# Side-chain changes in a minibinder against an aminomethyltransferase folate-binding domain-containing protein

The target was a bacterial aminomethyltransferase folate-binding domain-containing protein.

Target sequence: MPTTRKSPIVHLVAAAPALVQAALHHPVDMVKLGAKGPRLVEWAEQHALALPERIYDTRPVGADGVLARVGTGELILECQPEDELWVRLNAALEAAEAGVYRVEQQSVTLVVQGDDAEGILAQACAVDLAREPVGRMVYTQVAGVACGVLPCGEDGQRAYRLWVDYSLAAYLWDALAAIAADITCAKTPD

Starting binder: NELLEAVERLRDENREAWRAFEKERRKKKDDDEDEEEAIRIRQELVAMRIAIHILLRVLRRQQ

Here is the predicted structure of the unmutated complex.
Amino acid sequence: MPTTRKSPIVHLVAAAPALVQAALHHPVDMVKLGAKGPRLVEWAEQHALALPERIYDTRPVGADGVLARVGTGELILECQPEDELWVRLNAALEAAEAGVYRVEQQSVTLVVQGDDAEGILAQACAVDLAREPVGRMVYTQVAGVACGVLPCGEDGQRAYRLWVDYSLAAYLWDALAAIAADITCAKTPD
Amino acid sequence: NELLEAVERLRDENREAWRAFEKERRKKKDDDEDEEEAIRIRQELVAMRIAIHILLRVLRRQQ
């Protein structure tokens, strides 16, 4: 069933300076599920699911959601709980068809956004995320911890969605918030 | 605490190094040799920032 697990970092977000909160967003009202198995592609077709064609491709789901293909027979969905796709995929997984299995998602979502998003991530990630295409997942380390990273948005207004294990979310928030504070609060003489 | 103060100085130096790196990159748009050196410098700055952050987190928990 859907997770009601409380966010480990909402208190850290609430306590952060306003400039940090503008650069680092933590959506709490979205739900996640994963599905994996040797019959995933056939299952997706049977349930009218438009599965991304290549591994690491994604497609948008509603205003703020995403469907990611993270393996040959593996997907992750994050979206609003009222989204029609969420309802349909949950029902399909409850049918317990052979060859496709639910995978619990134990991750927290952070979004690095605003004019300083690339500057913040440049100090935390060895991969040049600004050069990665919008809509493709990158699995790499951010601040030394494993993350899924999804560049989103448009040129000049890119945001970066990060998925990080629940147990590492507070560490990652603190690391990114420190960088954001350094960049967004400082006036830098030339 | 002498160690904490030393790590805080490293943090300040890393901040200044980042500012200098960003200023230099804005001035130059550049040949392949400059690009490779910039990549190496950035990776060093990233590794240092991560190490400094972890050390501060550990040392401040001991306070």

Every structure and binding effect described here was predicted by computation, not measured.

## Arg26 to Tyr

With the binder's Arg26 changed to Tyr, binding was presumably maintained. This first-helix arginine had no steady target contact, and tyrosine only grazed the target's Arg131. Contacts shifted elsewhere without net benefit, so the starting design remained the parent, the best design so far.

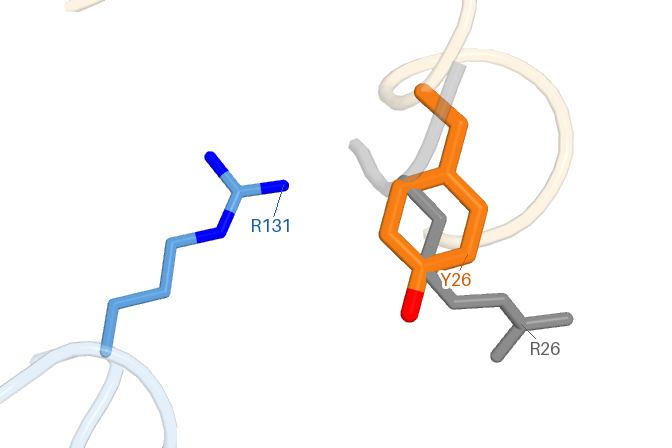
Arg26 to Tyr near target Arg131, with the old binder overlaid on the new pose (old side chain gray, new orange, target blue). Each close-up shows one of several predicted models, with close polar atoms joined by dashes; the text counts only contacts that most of the models share.

## Arg49 to His

The predicted effect of Arg49 to His on affinity was strongly detrimental. From the second helix, arginine had hydrogen-bonded to the target's Gln123, lain against Ile179 and formed a salt bridge with Asp182. The candidate could not be placed reliably and was dropped. Histidine, shorter and mostly uncharged, probably could not reach the same partners.

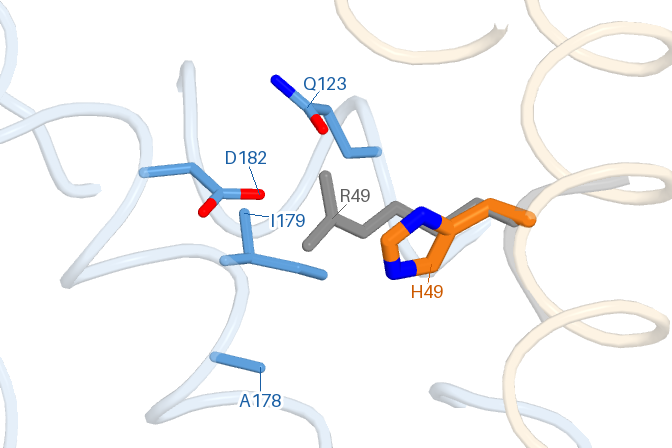
Arg49 to His, overlaid on the parent's pose, with target Gln123, Ile179 and Asp182.

## His53 to Ile

Once His53 was changed to Ile, the design became a weaker binder in the model. This second-helix histidine had rested against the target's Tyr171, Asp174 and Ala175, whereas isoleucine touched Ala175 and Ile179. A branched side chain may have been a poor substitute for a flat ring beside Tyr171. The parent stood.

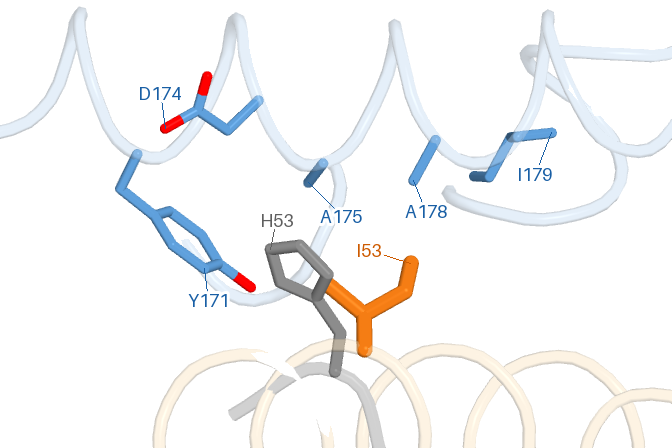
His53 to Ile among target Tyr171, Asp174, Ala175 and Ile179.

## Arg49 to Lys

With Arg49 changed to Lys, predicted binding was enhanced. Lysine preserved arginine's contacts with the target's Gln123, Ile179 and Asp182 and added packing against Gln123, while the binder's Arg19 met the target's Ala186. Unlike histidine, lysine offered reach and charge, and its slimmer tip perhaps fitted better than arginine's. This candidate became the parent.

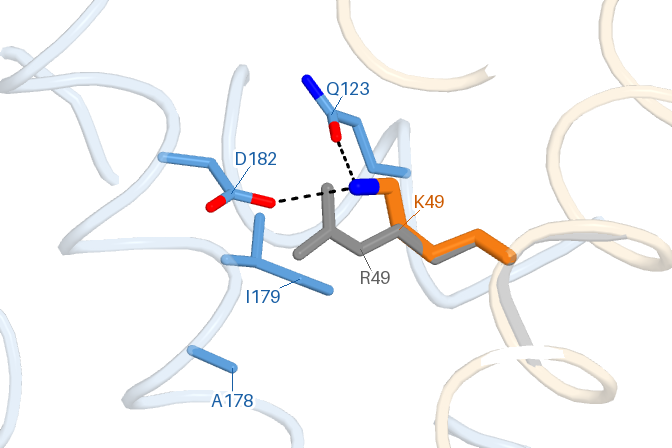
Arg49 to Lys beside target Gln123, Ile179 and Asp182.

## Ala17 to Gly

The computed effect of Ala17 to Gly on affinity was detrimental, and the change was discarded. Neither residue made steady contact with the target, so contacts did not explain the result. Glycine's flexibility may have destabilized the first helix.

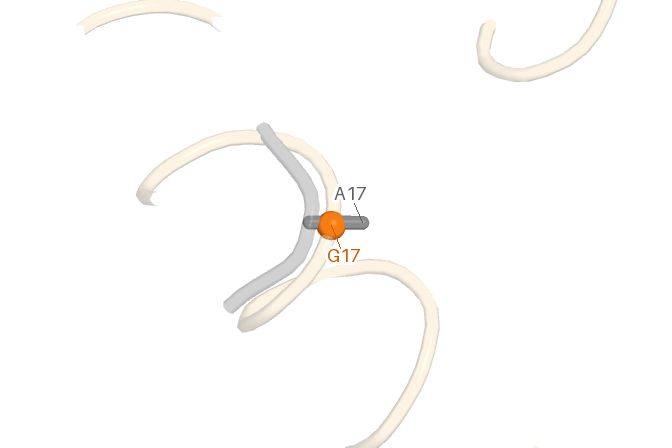
Ala17 to Gly, with no target residue near enough to draw.

## Arg15 to Phe and Gln43 to Glu

Once Arg15 to Phe and Gln43 to Glu were introduced, the design was predicted to bind far more weakly. On the first helix, phenylalanine traded arginine's salt bridge with the target's Asp182 for packing against Gln123, Ile183 and Ala186. On the second, position 43 still only brushed the target's Ala126. The binder's Arg42 also lost hydrogen bonds to the target backbone at Ala122 and Cys125. Neither change could be blamed alone, and both were dropped.

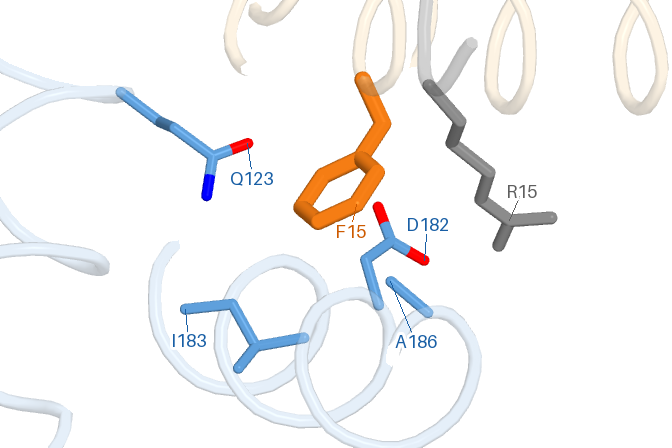
Arg15 to Phe with target Gln123, Asp182, Ile183 and Ala186.

## Gln43 to Asn

With Gln43 changed to Asn, binding was presumably reduced. Both amides scarcely reached the target's Ala126, but the binder's Val46 lost contact with the target's Cys125. Asparagine suits helices less well than glutamine and may have unsettled this stretch. Gln43 was retained.

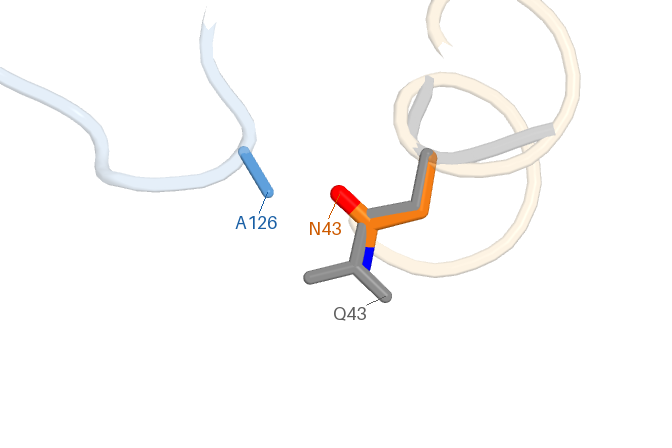
Gln43 to Asn beside target Ala126.

## Gln43 to Ile and Val46 to Trp

The expected effect of Gln43 to Ile with Val46 to Trp on affinity was severely detrimental. Gln43 had been peripheral, but Val46 had nestled against the target's Gln123, Ala124 and Cys125. No dependable binding arrangement emerged, and the pair was rejected. Tryptophan was plausibly too bulky there, although isoleucine may have contributed.

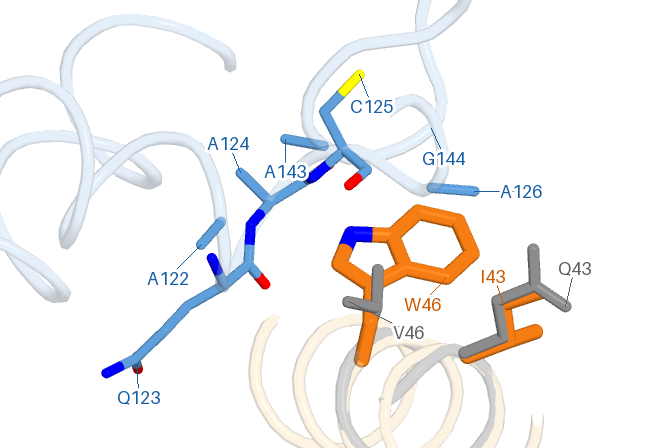
Val46 to Trp and Gln43 to Ile, overlaid on the parent's pose, near target Gln123, Ala124, Cys125 and Ala126.

## Trp18 to Tyr and Ile54 to Phe

Once Trp18 to Tyr and Ile54 to Phe were introduced, the design became a much weaker binder in the prediction. Trp18, on the first helix, had lain against the target's Gln123, and Ile54, on the second, against Tyr171. The candidate's placement was uncertain, leaving open whether the smaller ring at 18 or the added bulk at 54 mattered more. Neither was kept.

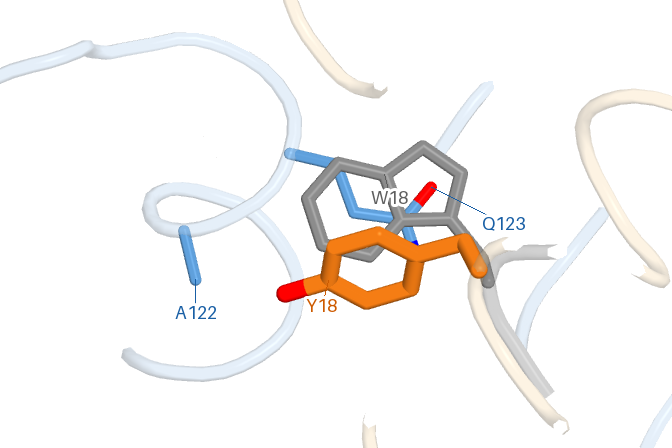
Trp18 to Tyr, overlaid on the parent's pose, beside target Ala122 and Gln123.

## Arg15 to Tyr and Arg57 to Phe

With Arg15 changed to Tyr and Arg57 to Phe, modelled binding was reduced. Tyrosine still touched the target's Asp182, and phenylalanine, late in the second helix, covered Ala170, Tyr171 and Asp174. However, the arginines' salt bridges to Asp182 and Asp174 disappeared, as did that of the binder's Lys49. A new bridge from the binder's Arg11 to Asp182 apparently did not compensate. The parent stood.

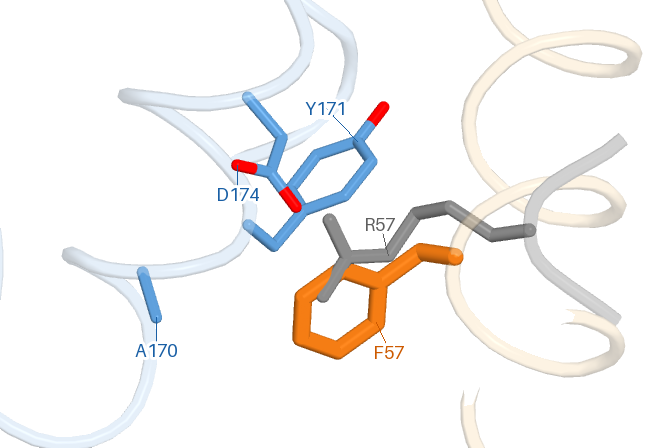
Arg57 to Phe against target Ala170, Tyr171 and Asp174.

## Arg19 to His

The predicted effect of Arg19 to His on affinity was detrimental. Both residues touched the target's Ala186 from the first helix, so the contacts offered no clear explanation. Arg19 stayed.

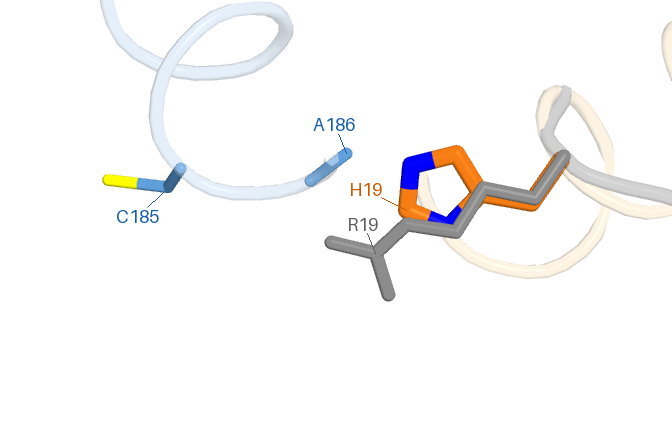
Arg19 to His near target Cys185 and Ala186.

## Ile50 to Arg and Arg57 to Met

Once Ile50 to Arg and Arg57 to Met were introduced, the design was expected to bind much more weakly. Ile50, on the second helix, had fitted against the target's loop residues Ala143 and Gly144, while Arg57 had engaged Tyr171 and Asp174. No credible complex was obtained, and the pair was discarded. A long, charged residue probably suited that nonpolar loop poorly, though its effect was not isolated.

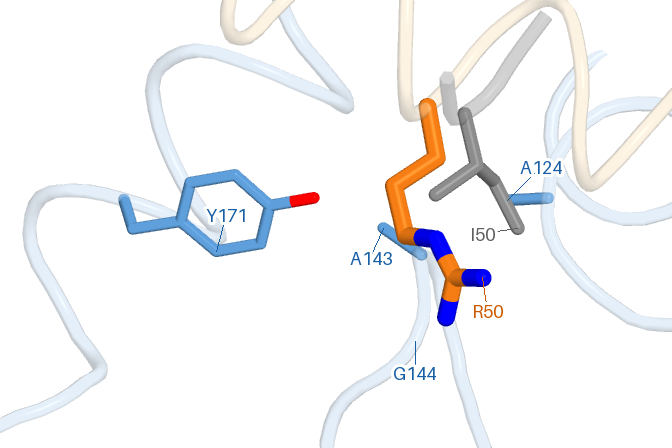
Ile50 to Arg near target Ala124, Ala143, Gly144 and Tyr171.

## Arg15 to Asn and Arg19 to Glu

With Arg15 changed to Asn and Arg19 to Glu, binding was presumably much reduced. The arginines had contacted the target's Asp182 and Ala186, respectively, and without them the binder's position was unresolved. Removing positive charge and adding negative charge near Asp182 may have been unfavorable. The parent was retained.

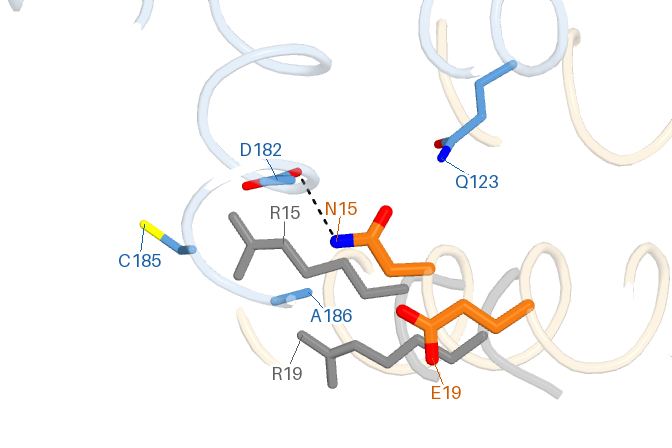
Arg15 to Asn and Arg19 to Glu near target Asp182 and Ala186.

## Ile50 to Val and His53 to Phe

The computed effect of Ile50 to Val with His53 to Phe on affinity was beneficial. Valine kept isoleucine's contacts with the target's Ala143 and Gly144. Phenylalanine retained histidine's contacts with Tyr171 and Ala175, left Asp174 and reached Ala178 and Ile179. A hydrophobic ring seemed to span this patch as isoleucine at 53 had not, although credit belonged to the pair.

The gain came even though the binder's Lys49 lost its salt bridge and Ile54 its contact with the target's Tyr171. Both changes were carried forward.

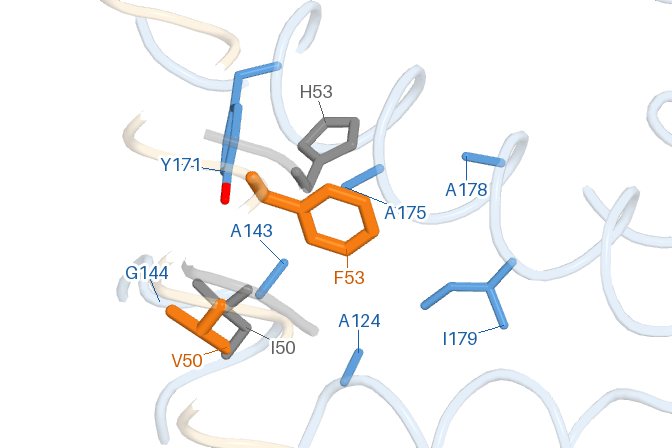
His53 to Phe and Ile50 to Val with target Ala143, Gly144, Tyr171, Ala175, Ala178 and Ile179.

## Arg57 to His

Once Arg57 was changed to His, the design became a tighter binder in the model. In this parent, arginine lay against the target's Tyr171 but no longer bridged to Asp174, so there was no ion pair to lose. Histidine kept the tyrosine contact, perhaps more economically with its compact ring, though the contacts alone did not explain the gain. This candidate became the parent.

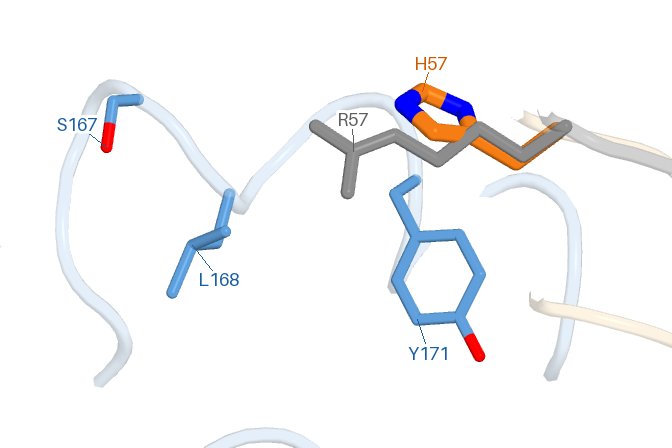
Arg57 to His near target Ser167, Leu168 and Tyr171.

## Arg15 to Tyr

With only Arg15 changed to Tyr, predicted binding was greatly reduced. Tyrosine hydrogen-bonded to the backbone of the target's Asp182 and touched Ala186, but forfeited arginine's salt bridge. The binder's Arg11 again paired with Asp182, while Arg42 lost its hydrogen bonds to the target backbone. Every candidate lacking Arg15 had fared poorly, suggesting that this particular salt bridge helped seat the binder. The parent stood.

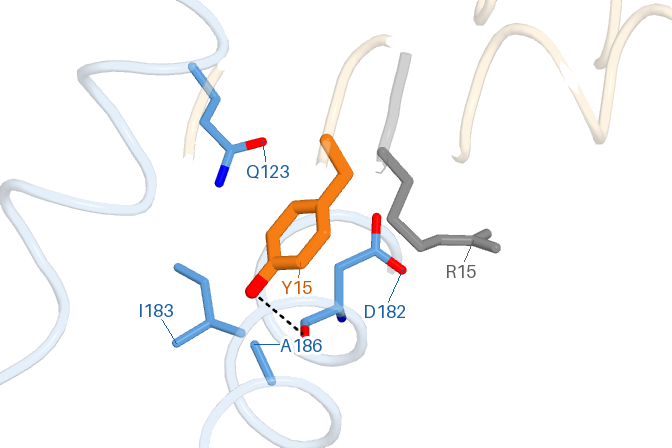
Arg15 to Tyr with target Gln123, Asp182, Ile183 and Ala186.

## The resulting design

The best design combined Arg49 to Lys, Ile50 to Val, His53 to Phe and Arg57 to His. It was predicted to bind far better than the starting design, with a confidently modelled interface.

Final binder: NELLEAVERLRDENREAWRAFEKERRKKKDDDEDEEEAIRIRQELVAMKVAIFILLHVLRRQQ

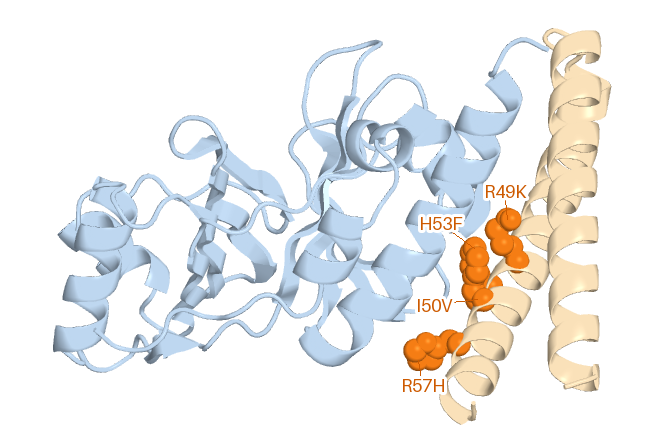
The whole final complex, with the target pale blue, the binder pale orange and the changed side chains as orange spheres.

## What the target favored

The predictions favored polar anchors around a closely fitted hydrophobic patch. Binder position 15 called for arginine, paired with the target's Asp182. Position 49 called for a long, slender lysine that hydrogen-bonded to the target's Gln123 and lay against Ile179; its salt bridge appeared dispensable. The binder's Arg42, never varied, held the target backbone at Ala122, Cys125 and Ala126.

The preferred packing used Trp18 against the target's Gln123, small aliphatic residues at 46 and 50 against its Gln123–Cys125 stretch and Ala143, phenylalanine at 53 across its Tyr171, Ala175, Ala178 and Ile179, and histidine at 57 beside Tyr171. The evidence for positions 18, 46 and 50, and for phenylalanine at 53, came only from paired changes.

The predictions argued against replacing Arg15, placing histidine at 19 or 49 or isoleucine at 53, and, more tentatively, crowding positions 46 and 50. They also disfavored glycine at 17 and asparagine at 43, poor helix formers at positions that touched the target little or not at all.